The starting design was an 86-residue minibinder set against a MarR-family DNA-binding transcriptional regulator from Clostridium. All structures and outcomes here were computed, so statements about binding reflect the predicted quality of the interface and have no experiments behind them.

Target sequence: MSADNIKCEALGKYISIVYRQGNAFLTKKFSKYNLSSGQYMFLIQLYAKDGLSQEELSYKLNIDKGTTARAIQKLEQEGYIIRIKDEKDKRTNRIYLTEKAKEIRIGFFDILINWNNILTSGLTEDEVEIAIMLMKKIAYNNLNETPTHIDS

Starting binder: SIDFDAMTDEENEELAKELFETIKELVKEAESRGLPKALEFAKKAVKIAKFFVNFLGPEGDPKDIAEFHKQIVDEARRKIEEEAAQ

Structure prediction before any mutation:
Amino acid sequence: MSADNIKCEALGKYISIVYRQGNAFLTKKFSKYNLSSGQYMFLIQLYAKDGLSQEELSYKLNIDKGTTARAIQKLEQEGYIIRIKDEKDKRTNRIYLTEKAKEIRIGFFDILINWNNILTSGLTEDEVEIAIMLMKKIAYNNLNETPTHIDS
Amino acid sequence: SIDFDAMTDEENEELAKELFETIKELVKEAESRGLPKALEFAKKAVKIAKFFVNFLGPEGDPKDIAEFHKQIVDEARRKIEEEAAQ
Repeated sequence: MSADNIKCEALGKYISIVYRQGNAFLTKKFSKYNLSSGQYMFLIQLYAKDGLSQEELSYKLNIDKGTTARAIQKLEQEGYIIRIKDEKDKRTNRIYLTEKAKEIRIGFFDILINWNNILTSGLTEDEVEIAIMLMKKIAYNNLNETPTHIDS
Repeated sequence: SIDFDAMTDEENEELAKELFETIKELVKEAESRGLPKALEFAKKAVKIAKFFVNFLGPEGDPKDIAEFHKQIVDEARRKIEEEAAQ
């Protein structure tokens, strides 16, 4: 274990800086929709596949059940989602997008694109591709010990 | 009936091609009618659609992706008509 351990620690510093900058940008831009930084990730999943349960959302995002419940409740209060009982399993509520959520979807993703453009503005196309490849490797590096993002 | 799993890269490219051709026609229309706001939206519409698909990854539902593509086309047409009407 040589310089690799030191580089790993320094990398975590920059990941934290970028994460905090992203949260600040997105919180500001999404405020016109009354969405906090934690809530937009749930809308993204529902935009991809409507009708997910609270448990499915918690699992897909690797976010604890309590935090998930509060985010879903706030999205419902803001009029972005509704809960409907599953026809086959009435113990399960399915989460569906409202017309309000569909109306903002184009602008919502435009905000995400703008953050990506800022994030990569100092990089060449080759550097962007390498950064994505490396960040994917890093994000999934500890699958054997903490498999929070894969099916088990 | 047809059962759909997550769309392949080839299927996503075909859907994007249909969107691209439709938007290309709307860009020409917005240009010919002198509608700068509608033109701006139409030009970026494909980027928004591609970002949506890529961000969601292979778990994206093809029906929702197709619905979003239709929404983008409808919005581009709506912006053309609104701007033209002043």

The binder's second helix laid F41, I48, F51, F52, F55 and L56 across a largely hydrophobic target surface, formed by helical stretches from I44 to A48 and from I106 to N116. The loop after it reached target A48, K49 and K60, and helix 3 ran back past target K102, R105 and I106. Each variant was built on the best design up to that point, called the parent sequence.

## Variant 1: D61T

Compared with the starting design, D61T produced much tighter predicted binding. The loop aspartate had rested against target K49 and shared a backbone hydrogen bond with target A48, whereas threonine made no lasting contact in this model. The contacts did not explain the gain. D61T was carried forward.

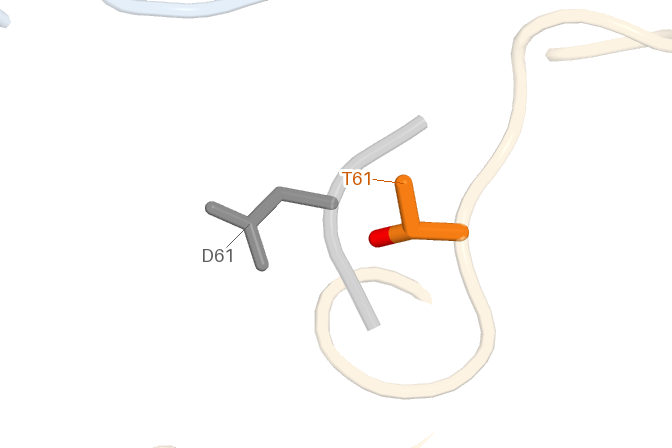
D61T with the old binder overlaid on the new pose, the old side chain gray and the new one orange; target residues, blue in close-ups, are too distant to appear here. Throughout, dashed lines are the polar contacts of just the one model drawn; only those that persist from model to model count as bonds in the text.

## Variant 2: E75A

Checked in silico, E75A looked like a major downgrade. The helix 3 glutamate had leaned on target I106, and alanine no longer reached it. Although glutamate ends in a charge, its carbon stem can cover a hydrophobic neighbor, which may have been its job here. E75 stayed.

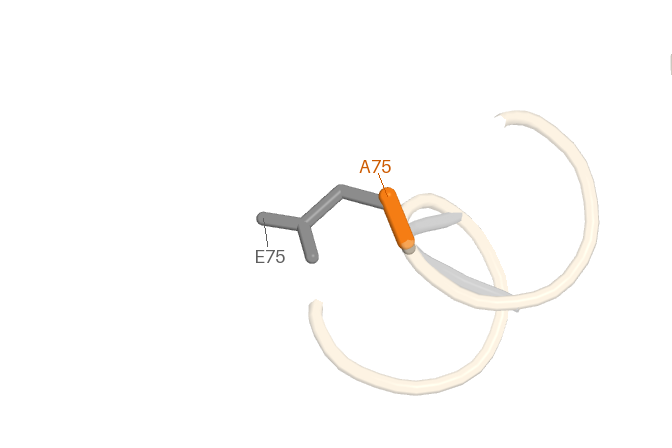
E75A with the old binder overlaid on the new pose and no target residue near enough to draw.

## Variant 3: F41Y

The F41Y binder was predicted to bind far more weakly than the parent sequence. Either ring on helix 2 touched target I106, but with tyrosine, binder F68 and Q71 lost their contact with that residue, and binder F55 left target Y47. The added hydroxyl may have disturbed the surrounding packing. The substitution was dropped.

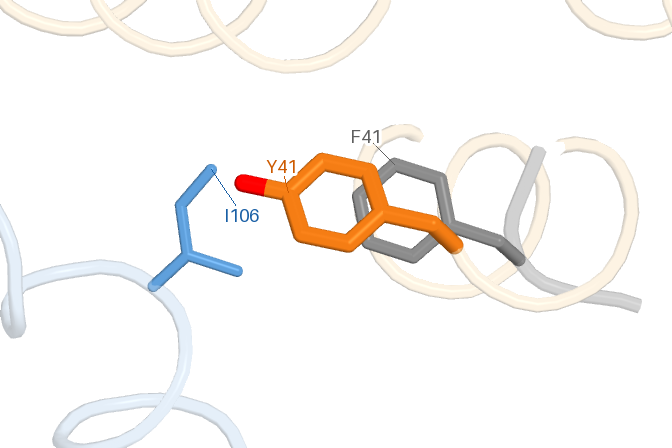
F41Y beside target I106.

## Variant 4: K44F+F55L+Q71V

K44F+F55L+Q71V likely made for a much looser binder. Phenylalanine at binder position 44 gave up the salt bridge to target D110, leucine at 55 lost target Y47 and A48, and valine at 71 could not replace glutamine's hydrogen bonds to target R105 and the K102 backbone. The pose also shifted, with binder F68 and I72 coming off target I106. No single substitution could be blamed, and none was kept.

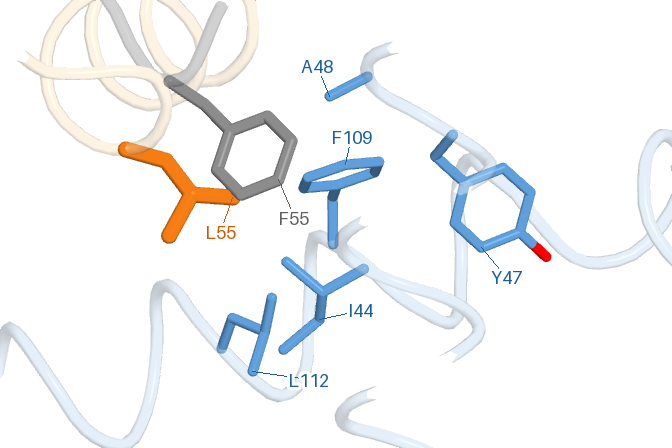
F55L among target I44, Y47, A48, F109 and L112.

## Variant 5: I48L+G60A+I72L

Given I48L+G60A+I72L, the variant was expected to surpass the parent sequence in binding. Binder L48 traded target I113 for F109 while staying against D110. In the loop, A60 grazed target A48, and on helix 3, L72 held the existing contact with target I106.

Elsewhere, binder T61 picked up a backbone hydrogen bond to target A48 and contact with K49, while binder F55 exchanged target Y47, A48 and F109 for L112. Leucine's different branching may have fitted better, but the credit belonged to the group, and all three substitutions were carried forward.

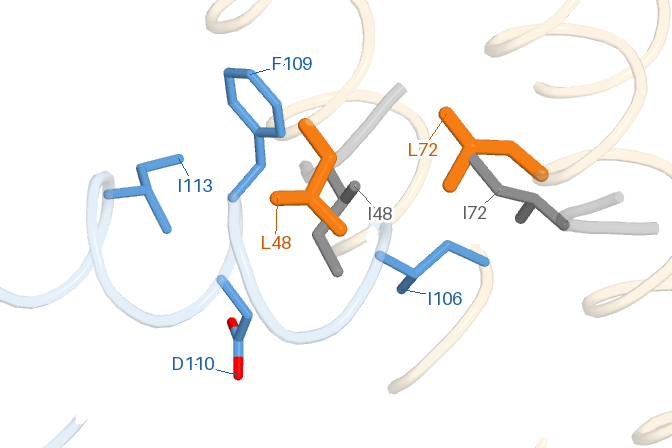
I48L and I72L with target I106, F109, D110 and I113.

## Variant 6: F55Y

Relative to the new parent sequence, F55Y gave roughly equivalent modelled binding. The helix 2 ring stayed against target L112 but lost target I44. This position apparently tolerated a hydroxyl without profiting from it, so phenylalanine remained.

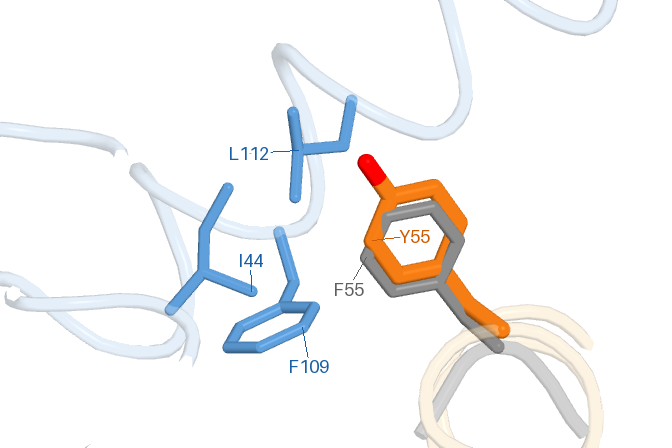
F55Y near target I44, F109 and L112.

## Variant 7: D64A

In the computed comparison, D64A looked like an upgrade. Both side chains sat on helix 3 against target A48, and the gain came despite binder E67 losing its salt bridge to target K102. A methyl group may have suited the nonpolar contact better than a carboxylate, particularly with the target's acidic D50 nearby. D64A joined the parent sequence.

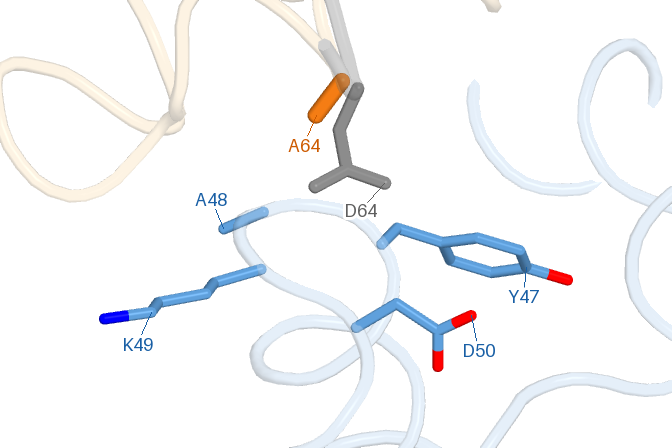
D64A alongside target Y47, A48, K49 and D50.

## Variant 8: L56F

With L56F, the binder was predicted to bind about as strongly as the parent sequence. The larger side chain on helix 2 preserved leucine's contacts with target A48 and F109 and also reached target I44. Leucine seemingly covered this patch well enough, and it was retained.

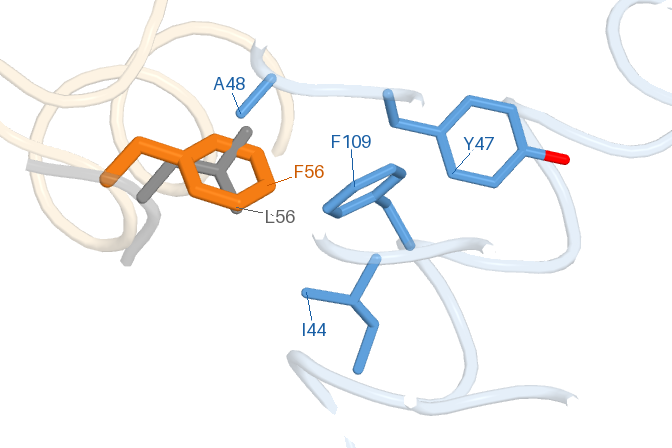
L56F facing target I44, Y47, A48 and F109.

## Variant 9: R78K

R78K left the binder neither clearly tighter nor looser in the prediction. This helix 3 position had no persistent contact with the target before or after, and the swap conserved its positive charge. The parent sequence kept R78.

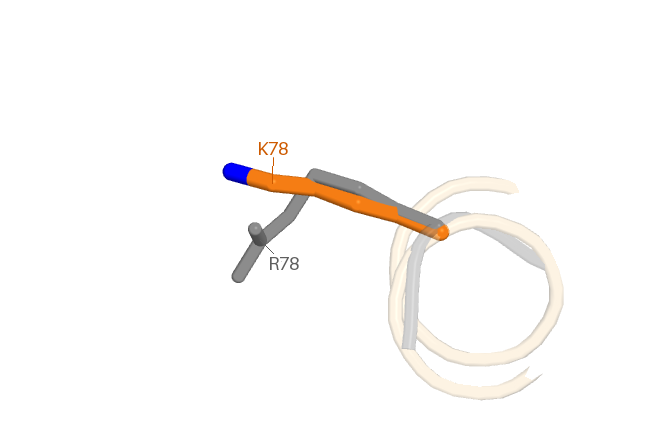
R78K, with no target residue close enough to show.

## Variant 10: R33K+L56Y+I65T

The R33K+L56Y+I65T variant was expected to roughly equal the parent sequence. Tyrosine at 56 added a hydrogen bond to the backbone of target I44 and packing against target I44 and Y47. Binder positions 33 and 65, on helices 1 and 3, stayed out of the interface, while binder A60 settled onto target A48 and binder F68 reached target F109. The extra contacts brought no clear net benefit, and the set was left behind.

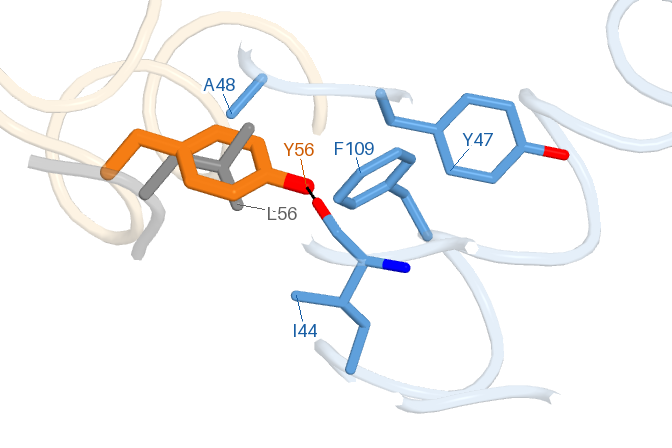
L56Y with target I44, Y47, A48 and F109.

## Variant 11: E59H

E59H yielded much the same computed binding as the parent sequence. Although this loop glutamate had formed a salt bridge with target K60 in the starting design, by now it only brushed target Q45, A48, K49 and K60. Histidine's contacts were similarly faint, suggesting that little depended on the charge. E59 was retained.

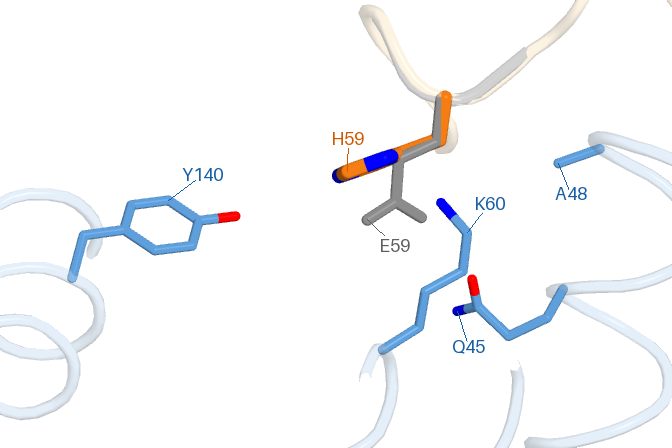
E59H near target Q45, A48, K60 and Y140.

## Variant 12: F51I

Tested in silico, F51I came out as a downgrade. From helix 2, phenylalanine had spread across target F109, L112, I113 and N116, but isoleucine reached only I113. A shorter, branched side chain probably could not span this patch, even though it was still hydrophobic. F51 stayed.

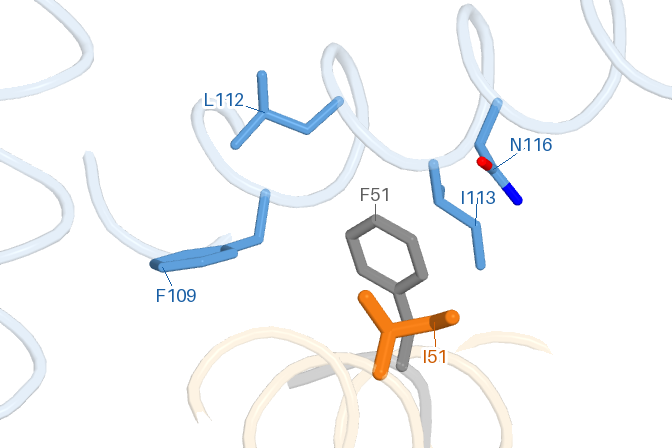
F51I opposite target F109, L112, I113 and N116.

## Variant 13: E59G

The E59G binder was modelled as binding about as well as the parent sequence. Glycine skimmed target A48 and K49, along with D151 and S152 at the target's end. Removing the side chain altogether supported the idea that it contributed little, and the parent sequence was unchanged.

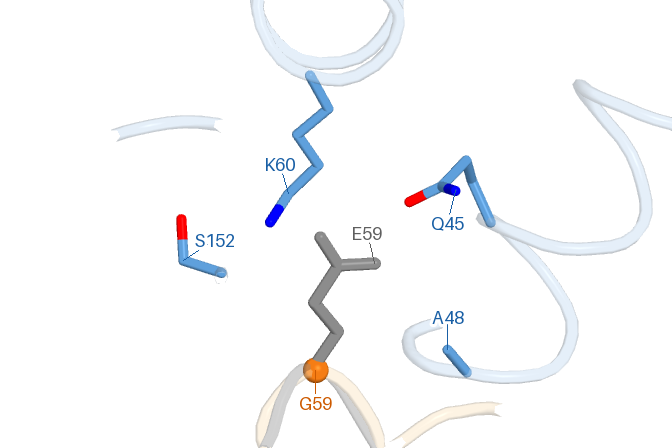
E59G with target Q45, A48, K60 and S152.

## Variant 14: Q71N

Q71N likely made the binder neither tighter nor looser. The shorter amide on helix 3 lost the hydrogen bond to the backbone of target K102, but still hydrogen-bonded to target R105 and touched I106. Binder F68 also gained contact with target F109, perhaps offsetting the loss. Glutamine remained.

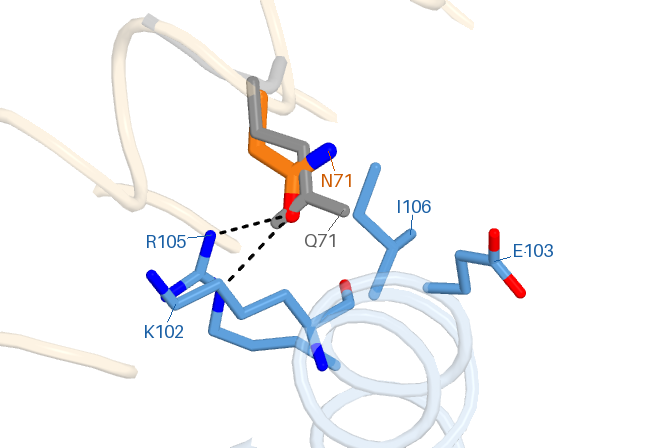
Q71N beside target K102, E103, R105 and I106.

## Variant 15: F52W

Given F52W, the variant was expected to fall short of the parent sequence. Tryptophan held on to target F109 and added target Y47, but its helix 2 neighbor F51 lost contact with F109. The bulkier ring may have gained ground at that neighbor's expense. It was not kept.

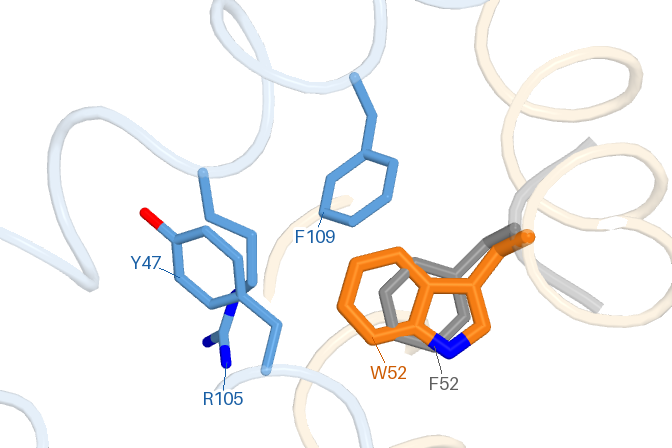
F52W among target Y47, R105 and F109.

## Variant 16: E81K

Compared with the parent sequence, E81K produced essentially equivalent predicted binding. Neither residue engaged the target from this spot late in helix 3, which probably explained why even a charge reversal mattered so little. E81 stayed.

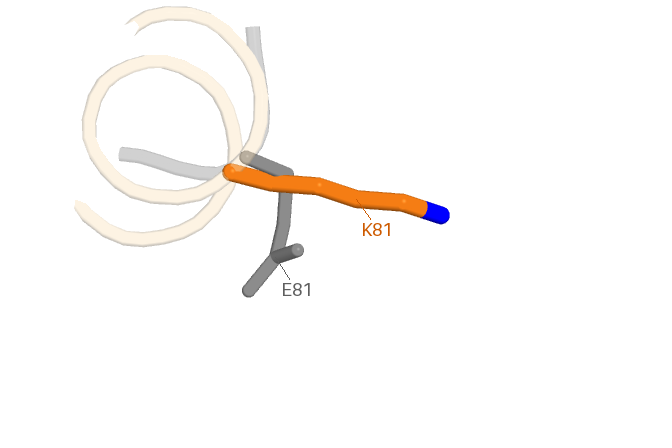
E81K, with no target residue within drawing distance.

## Variant 17: F51Q+E59M+A60I

Computationally, F51Q+E59M+A60I looked like a severe downgrade. Glutamine at 51 retained only target I113, and the new loop residues made just glancing contacts. Binder L48 also came off target F109, and binder F55 off target I44. Losing the ring was a plausible contributor, given F51I, though the loop substitutions may have added to the damage. All were discarded.

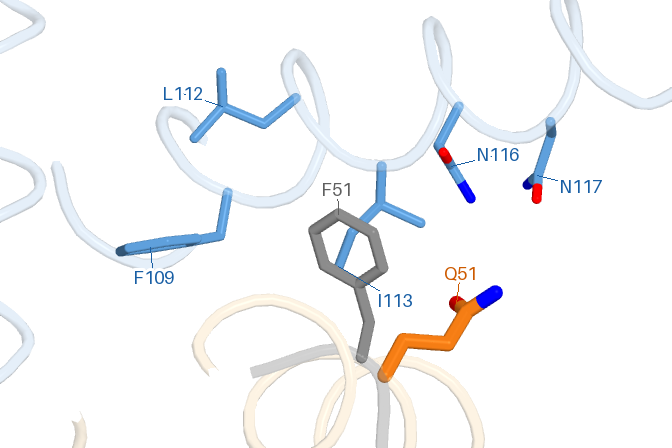
F51Q with target F109, L112, I113, N116 and N117.

## Variant 18: F41R+F51E+A60L

The F41R+F51E+A60L binder was predicted to bind more weakly than the parent sequence. Arginine at 41 lost target I106, glutamate at 51 held only target I113, and leucine at 60 rested on target A48. Binder L48 and F55 again lost target F109 and I44, respectively, although F55 picked up F109. Charges probably suited this hydrophobic surface poorly, but the individual effects could not be separated. The parent sequence stood.

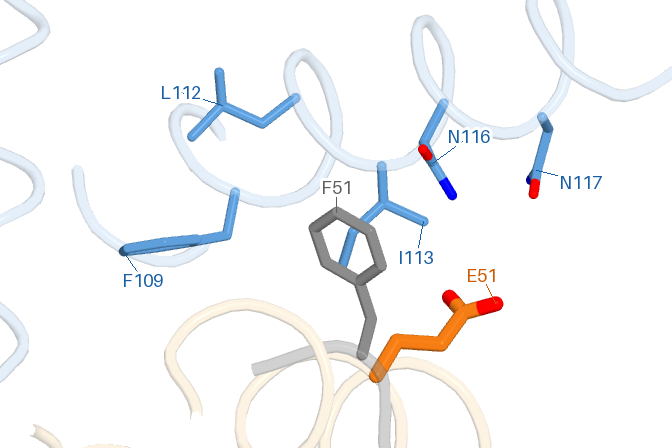
F51E facing target F109, L112, I113, N116 and N117.

## Variant 19: F41L

F41L likely left binding about where it was. Leucine gave up the contact with target I106, and binder Q71 stopped packing against target R105. Set beside F41Y, this suggested that the ring was dispensable and that tyrosine's problem lay in its extra length or polarity. F41 was retained.

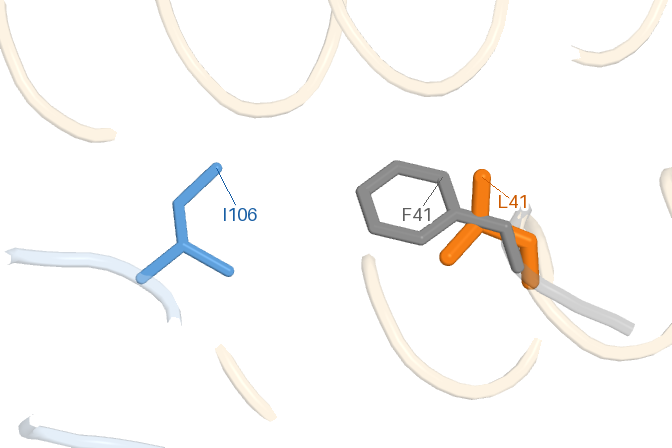
F41L near target I106.

## What this target wants

The best design overall was variant 7, carrying I48L+G60A+D61T+D64A+I72L. Its predicted binding was far better than the starting design's, and its interface was modelled with confidence.

Final binder: SIDFDAMTDEENEELAKELFETIKELVKEAESRGLPKALEFAKKAVKLAKFFVNFLGPEATPKAIAEFHKQLVDEARRKIEEEAAQ

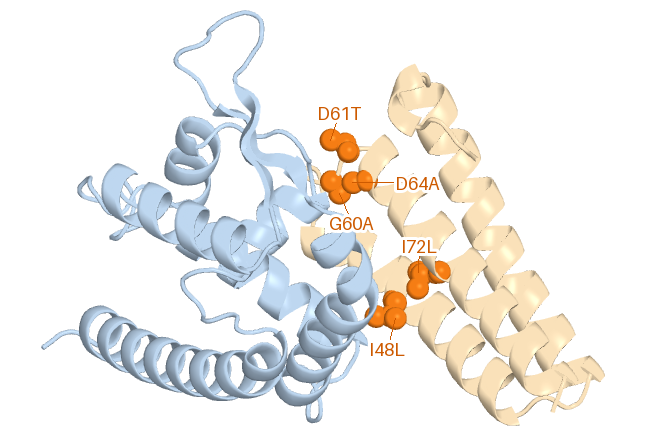
The final complex, with the target pale blue, the binder pale orange and side chains that differ from the start as orange spheres.

The predictions favor a hydrophobic face on binder helix 2, with L48, F51, F52 and L56 gathered around target F109, and F55 against target I44 and L112. Phenylalanine is preferred at 51, where isoleucine covered too little, and at 52, where tryptophan appeared too bulky. Positions 55 and 56 tolerate somewhat larger aromatic side chains without gain, while 41 accepts phenylalanine or leucine but not tyrosine.

On helix 3, the favored design surrounds target I106 with F68, Q71, L72 and E75, and trimming E75 to alanine is best avoided. Either amide at 71 can hydrogen-bond to target R105. Binder K44 pairs with target D110, although that salt bridge was never tested alone.

Near target A48, the predictions favor small, uncharged threonine and alanine over aspartate at binder positions 61 and 64. They show little preference among the residues tried at 59, 78 and 81. Overall, they reward keeping target I106 and F109 well covered, and added bulk or extra contacts alone do not ensure tighter predicted binding.